Designing a minibinder against a Cetobacterium chaperone

A phenylalanine sits in a loop of this target, with side chains from two strands and the helix of the starting binder gathered around it. The target is a molecular chaperone from an unclassified Cetobacterium, possibly just one domain of it, and the binder has 65 residues. Every structure and every change in binding described here is a computed prediction that no measurement has confirmed.

Target sequence: MKISKLYVMLGMLIIFNTGFGSVFRTTVTPGRIFVSSDGGNESIEIENISDELLKLSINISDENVKYIKIYPSEFEIKPKSKRVVRLKVLPEFFLDEKTEKILYITEVSPLIIINKRKIMPRHGVTIKKTTFK

Starting binder: EYYYEYGDYKGKLEGNKIKFKTKKGGEMEVIIDKPEEEEEVDEEDMQELLKALFSQFMDFEKKYQ

Computed backbone of the complex, before any changes:
């Protein structure tokens, strides 16, 4: 008997049976933010579409990370609930000549483990520098 | 480095990440933490996992888009 195949099939059956959105537990709106050369105040809305309490962390890996403020950057969202996150983007954020950067919203708990693999979904929100004022 | 298409959507596996482009110009990534040692069932089991994840993503996008 091939026990490893059985566990994989059972794991996938559990995902399909329990799991509309069990891996995909959040929505984020908008997917793209446009900011002028003068910076701006922006917001994103995150919805927990699952039946679980989710803990999230928001970060950006960029040299100019100190020129974007995120309020809050770590938080929980109750089941079937929404959260607004505010962003303050300073003009210096795009001084490195990049015109587009990605803000990541990562689900840090609860973890999803399938066949001993950690499945870690995250959203990327594009922050784009507009070419007009 | 597996490339997978599902309906009108295309996704690709880049190392341990599957990237999905959203219709609203953002992206979703699913990071799959690999076990320390590779097993003999890696290829077929990974294909089944990828198909399940893509199927869930397509249903998710249709419902919550």
């Amino acid at each position: 008997m091939k026990i490893s195949k059985l566990y994989v099939m059972l794991g996938m059956l559990i995902i399909f049976n329990t799991g509309f959105g069990s891996v995909f537990r959040t929505t984020v709106t908008p997917g793209r933010i446009f900011v002028s050369s003068d910076g701006g105040n922006e917001s994103i809305e995150i919805e927990n579409i699952s039946d679980e309490l989710l803990k999230l962390s928001i970060n950006i890996s960029d040299e100019n990370v100190k020129y974007i403020k995120i309020y809050p950057s770590e938080f929980e969202i109750k089941p079937k609930s929404k959260r607004v996150v505010r962003l303050k983007v300073l003009p210096e954020f795009f001084l490195d000549e990049k015109t587009e950067k990605i803000l990541y919203i990562t689900e840090v708990s609860p973890l999803i483990i399938i066949n001993k693999r950690k499945i870690m979904p995250r959203h990327g929100v594009t922050i784009k520098k507009t070419t007009f004022k | 480095e597996y490339y997978y298409e599902y309906g009108d959507y295309k996704g690709k596996l880049e190392g341990n990440k599957i990237k999905f482009k959203t219709k609203k110009g953002g992206e979703m990534e699913v990071i799959i933490d690999k076990p320390e040692e590779e097993e003999e069932v890696d290829e077929e089991d990974m294909q089944e996992l990828l198909k399940a994840l893509f199927s869930q993503f397509m249903d998710f996008e249709k419902k919550y888009q």

That phenylalanine is target F24. Beside it, the binder's fourth strand pairs with a target strand through backbone hydrogen bonds to K118, M120, R122 and G124. The binder's helix runs from target K5 and R117, past F16 and F24, to T27 and I49. Each step makes two binder mutations in the best design so far.

1. L49W and Q56Y put aromatic rings on the helix, where L49 rests on target I114 and Q56 on target F24. Is the pair predicted to raise, lower or preserve binding? It lowers it, and the starting design stays. The variant cannot be placed on the target with confidence, so its contacts offer no explanation. One ring or both may fit poorly.

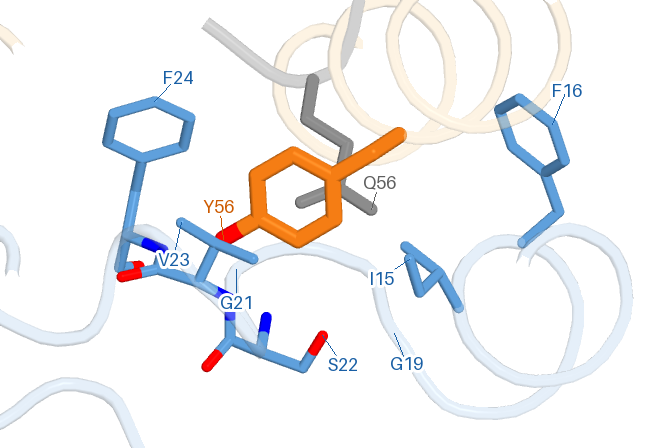
Q56Y near target F16, V23 and F24, with the variant overlaid on the earlier pose, the old side chain gray, the new one orange and target residues blue. Dashes in these pictures mark polar contacts in a single prediction; only those that persist from model to model count as bonds in the text.

2. M28E and I31H alter the pairing strand. M28 lies against target F24 and H123, while I31 bonds to the backbone of target M120 and touches M120 and R122. Which is expected to bind more tightly, the variant or the starting design? The starting design, by a wide margin. Again no reliable pose emerges. Burying a charge beside a phenylalanine is a plausible cost, but I31H also removes a hydrophobic side chain well suited to a strand.

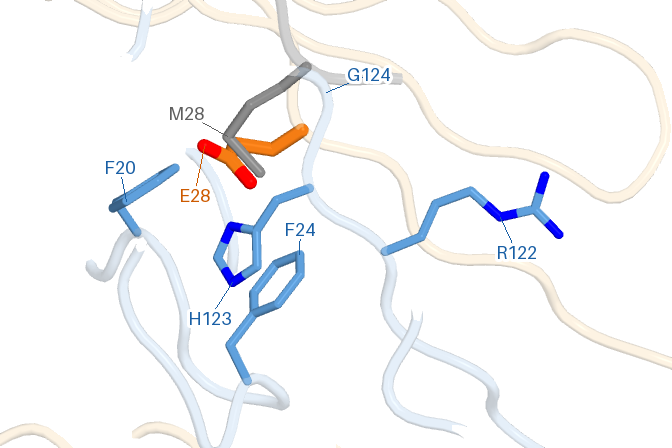
M28E beside target F24, R122 and H123.

3. G25H and V41Q change a strand glycine that grazes target G31, R32 and T126, and a loop valine with no lasting contact. Is this bad news for predicted binding? No, it is neutral, and neither mutation is kept. H25 only brushes the target, while Q41 reaches target R117. These peripheral contacts seem to add little.

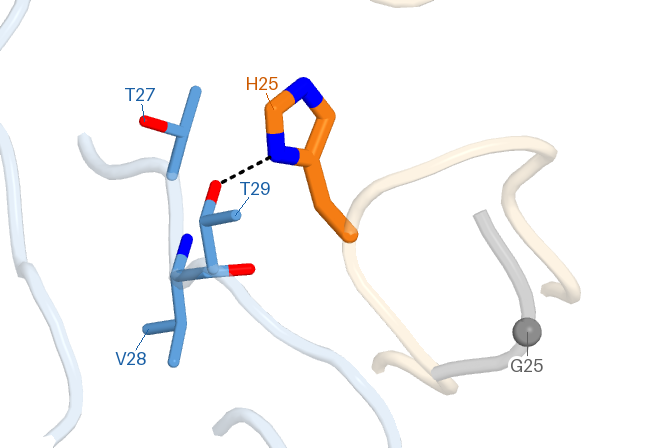
G25H near target T27, V28 and T29, with the old binder overlaid on the new pose.

4. E1M changes the first residue, which makes no steady contact, and D33E lengthens an acid that touches target K118 and bonds to its backbone. Does computed binding rise, fall or hold? It rises, and both mutations carry forward. E33 keeps the backbone bond and now lies on target M120, while M1 stays clear of the target. The longer reach of glutamate may help, though the two mutations are not tested apart.

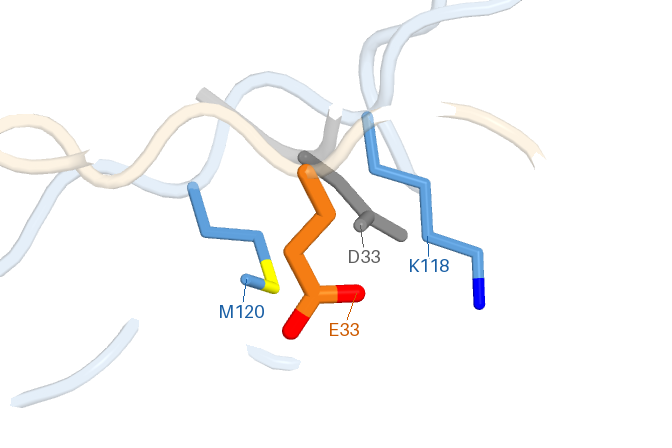
D33E with target K118 and M120.

5. E29D shortens an acid that meets target R122 through a backbone bond, packing and a salt bridge. E38S changes a loop residue that skims target R117. Which should bind more tightly, this variant or the best design so far? Neither; they look equivalent, so the design is unchanged. D29 keeps all three interactions, suggesting that the flexible arginine accommodates either acid. S38 gives up only a marginal contact.

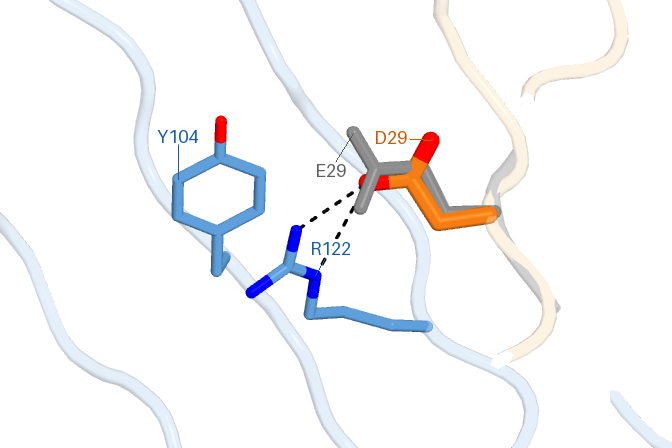
E29D next to target Y104 and R122.

6. E27M and D45A remove two acids: E27 bonds to the backbone of target G124, and D45 grazes target K5. Does predicted binding suffer? No, it holds, and the pair is set aside. M27 keeps the backbone bond and settles against target I102, Y104 and G124, while A45 brushes target V8. There is apparently room for a hydrophobic side chain at binder position 27, though the added contact brings no net gain here.

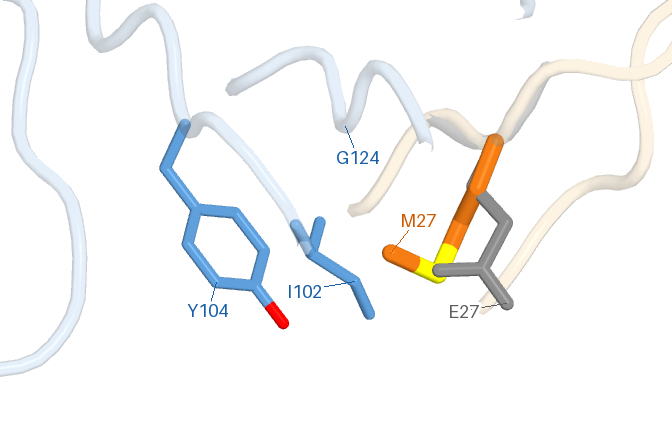
E27M among target I102, Y104 and G124.

7. M28L replaces the methionine lying on target F24 and H123, and Q47E changes a helix residue with no steady contact. Is the pair expected to raise, lower or preserve binding? It preserves it, and neither mutation is adopted. L28 touches the same two residues, and E47 stays out of the interface. Unlike the glutamate of step 2, leucine keeps this spot hydrophobic, which is probably why it is tolerated.

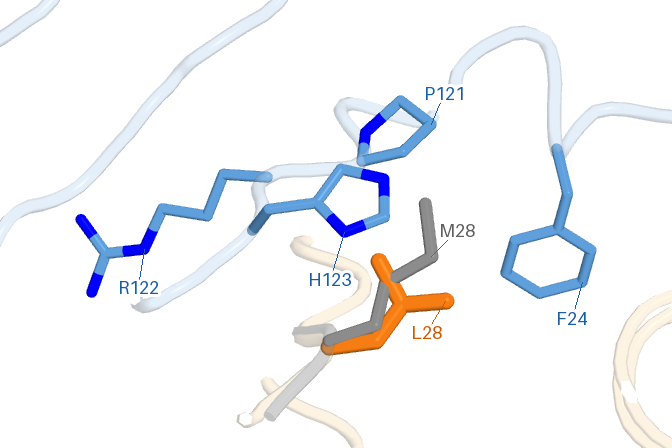
M28L beside target F24, P121 and H123.

8. D45E and L53I are both on the helix, where D45 grazes target K5 and L53 now rests on target M12 and V23. Which is predicted to bind more tightly, the variant or the best design so far? The variant, so both mutations are kept. E45 hydrogen-bonds to target N115, I53 shifts onto target F24, and binder Q56 gains a bond to the backbone of target G21. The helix may be better seated, through either mutation or both.

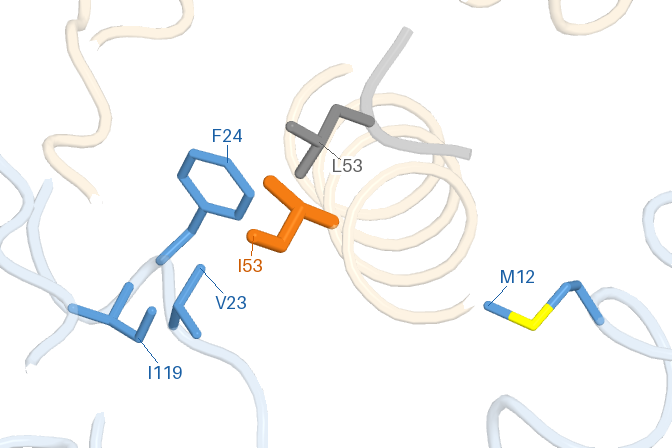
L53I near target M12, V23, F24 and I119.

9. G26I adds a side chain to a strand position that skims target G31 and G124, and I53F enlarges a residue lying on target F24. Is this bad news in the prediction? Yes, binding suffers, and the pair is dropped. I26 reaches target V28, G31 and H123, and F53 still meets F24. However, binder F20 and V30 lose touch with F24, and binder K24 loses its hydrogen bond to target T29. The added bulk may push neighbors out of place.

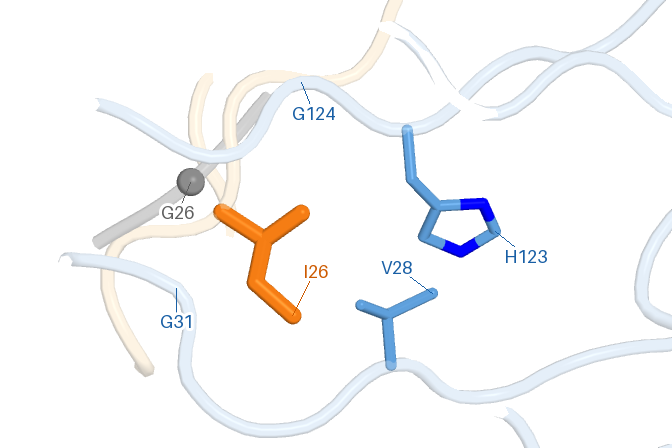
G26I among target V28, G31, H123 and G124.

10. E29T replaces the acid that forms a salt bridge with target R122, and Y64N shrinks a helix residue resting on target T27 and I49. Is modelled binding raised, lowered or preserved? It is preserved, and the design stays as it is. T29 keeps only its backbone bond, and N64 touches only T27. Binder K17, whose positive charge sat near R122, is no longer close to it. That relief may offset the lost salt bridge, or the bridge may simply matter little.

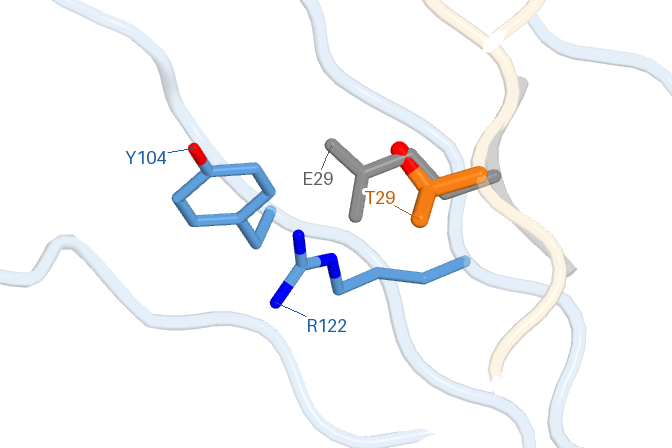
E29T next to target Y104 and R122.

11. E27D and E33D shorten two strand acids: E27 touches target G124, E33 touches target K118 and M120, and each makes a backbone bond. Which is expected to hold the target more tightly, the variant or the best design so far? Neither stands out, so the glutamates stay. Both backbone bonds survive, and D33 still reaches K118 and M120. Since this undoes one mutation from step 4 at no evident net cost, it weakens the case that length at binder position 33 explains that gain.

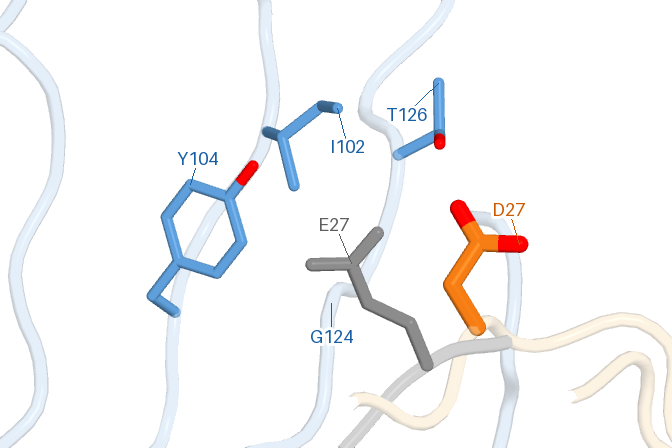
E27D near target I102, Y104, G124 and T126.

12. E27I replaces the acid paired with target G124, and L49Y enlarges the helix residue lying on target I114. Should we expect binding to suffer? No, predicted binding rises, and both mutations carry forward. I27 keeps the backbone bond and adds contact with target I102. Y49 spreads across target M12, I114, R117 and I119, and hydrogen-bonds to the backbone of I114. Tyrosine may suit this spot by combining a ring with a polar tip, which the bulkier tryptophan of step 1 lacks, but both rings arrive with a second mutation.

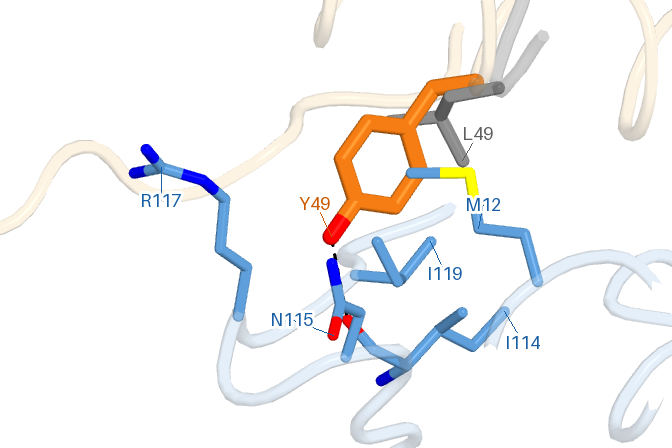
L49Y among target M12, I114, R117 and I119, with the old binder overlaid on the new pose.

13. K17I removes the third-strand lysine near the like charge of target R122, and F57K replaces a helix ring that lies on target F24. Does computed binding go up, go down or stay level? It goes down sharply, and both are discarded. I17 makes no steady contact, K57 sits against F24, and binder F60 loses target T26. A charge in this hydrophobic cluster is a likely cost, though losing K17 could also contribute.

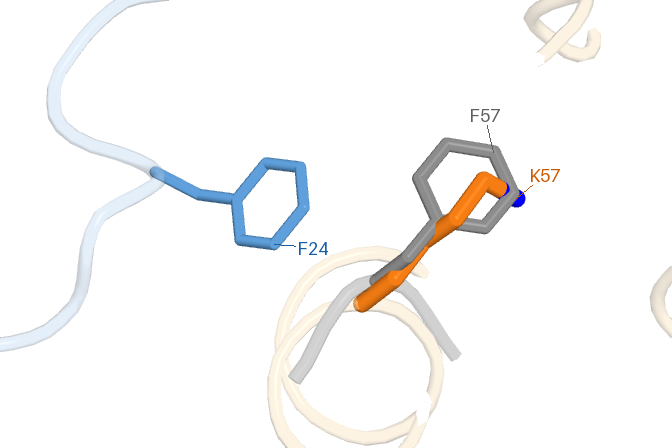
F57K beside target F24.

14. K17L replaces the same lysine near target R122, and K34P puts proline late in the pairing strand, where K34 grazes target R117. Which is predicted to bind more tightly, the variant or the best design so far? The best design so far, by a long way. L17 has no lasting contact, binder I32 loses target I119, and binder E33 and E38 lose their bonds to target R117. Proline, with its restricted backbone and no amide hydrogen, may distort the strand. Yet both large drops in steps 13 and 14 involve losing K17, so that lysine may matter in a way its contacts do not show.

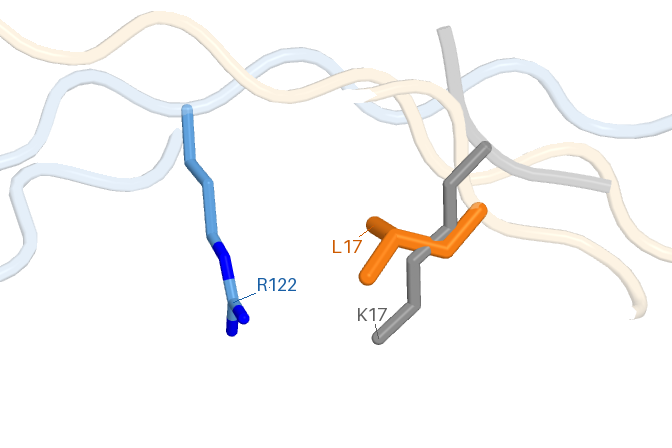
K17L near target R122.

15. M28L returns at the position touching target F24 and H123, now with P35L, which replaces a loop proline resting on target R117. Is this bad news for modelled binding? No, it is good news: binding rises, and both mutations are kept. L28 holds the same contacts. L35 lies against target I113, K116 and K118 and forms a backbone bond with K116, extending the strand pairing. Leucine supplies the amide hydrogen that proline lacks. With M28L looking neutral in step 7, P35L is the likelier cause, although the surrounding design has changed since then.

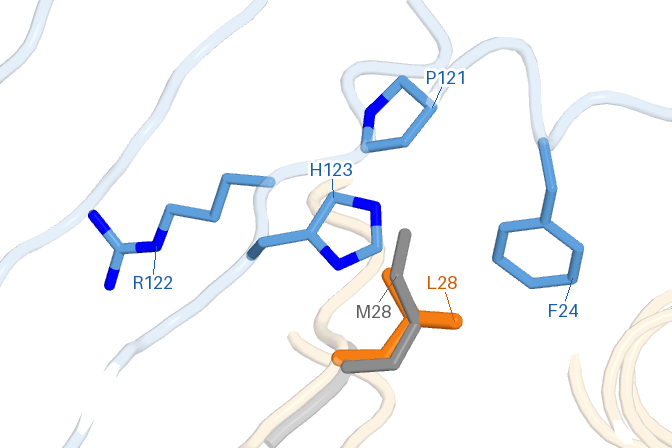
M28L with target F24, P121, R122 and H123.

16. K21L changes a third-strand lysine with no steady contact, and G26L replaces the glycine that skims target G31 and G124. Is the pair predicted to raise, lower or preserve binding? It lowers it greatly, and neither mutation is kept. L21 brushes target R32, and L26 presses on target V28, G31 and H123, while binder L28 loses H123. As in step 9, a large side chain at binder position 26 gains contacts as its neighbors lose theirs. Crowding is a reasonable inference, though neither step isolates it.

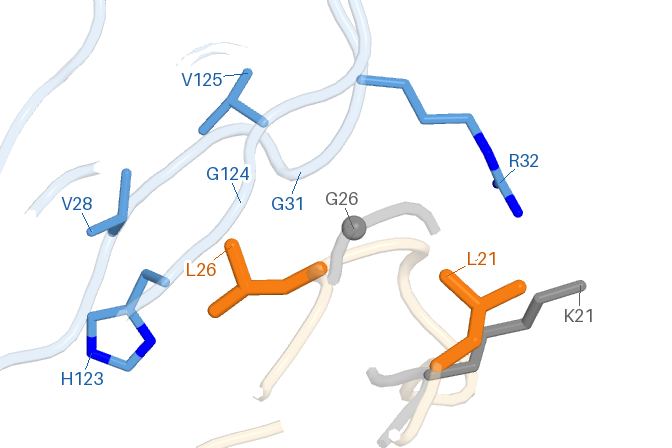
G26L and K21L near target V28, G31, R32 and H123.

The best design overall is the one from step 15, carrying E1M, E27I, M28L, D33E, P35L, D45E, L49Y and L53I. Its modelled interface is confident, and it is predicted to bind far better than the starting design.

Final binder: MYYYEYGDYKGKLEGNKIKFKTKKGGILEVIIEKLEEEEEVDEEEMQEYLKAIFSQFMDFEKKYQ

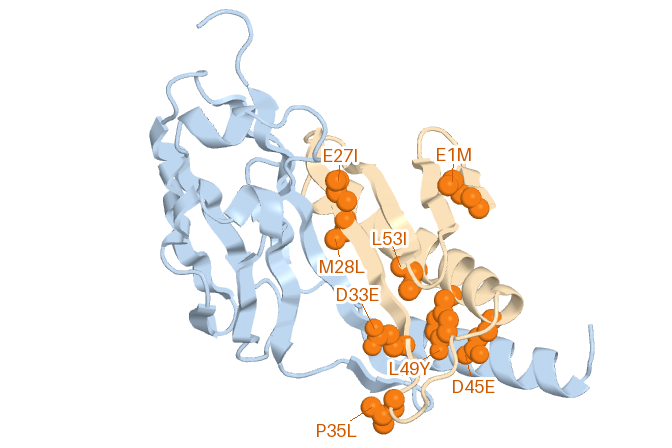
The final complex, with the target pale blue, the binder pale orange and the side chains that differ from the start as orange spheres.

What does this target want from a binder? The predictions favor a strand whose positions 27, 29, 31, 33 and 35 pair with the backbone of target G124, R122, M120, K118 and K116. The side chains at 27, 29 and 33 have some latitude, and even the salt bridge to target R122 appears dispensable. The favored design has isoleucine at 27 and 31 and leucine at 35.

Around target F24, the predictions favor hydrophobic binder residues: leucine or methionine at 28, valine at 30, isoleucine at 53 and phenylalanine at 57 and 60. Elsewhere on the helix, they favor tyrosine at 49 against target M12 and R117, with glutamates at 44 and 45 facing target K5 and R117.

Since every mutation comes paired, the cautions are inferences too. The predictions favor keeping glycine at binder position 26 and lysine at 17, and avoiding charges at 28 and 57, proline in the pairing strand, and tryptophan at 49 together with tyrosine at 56.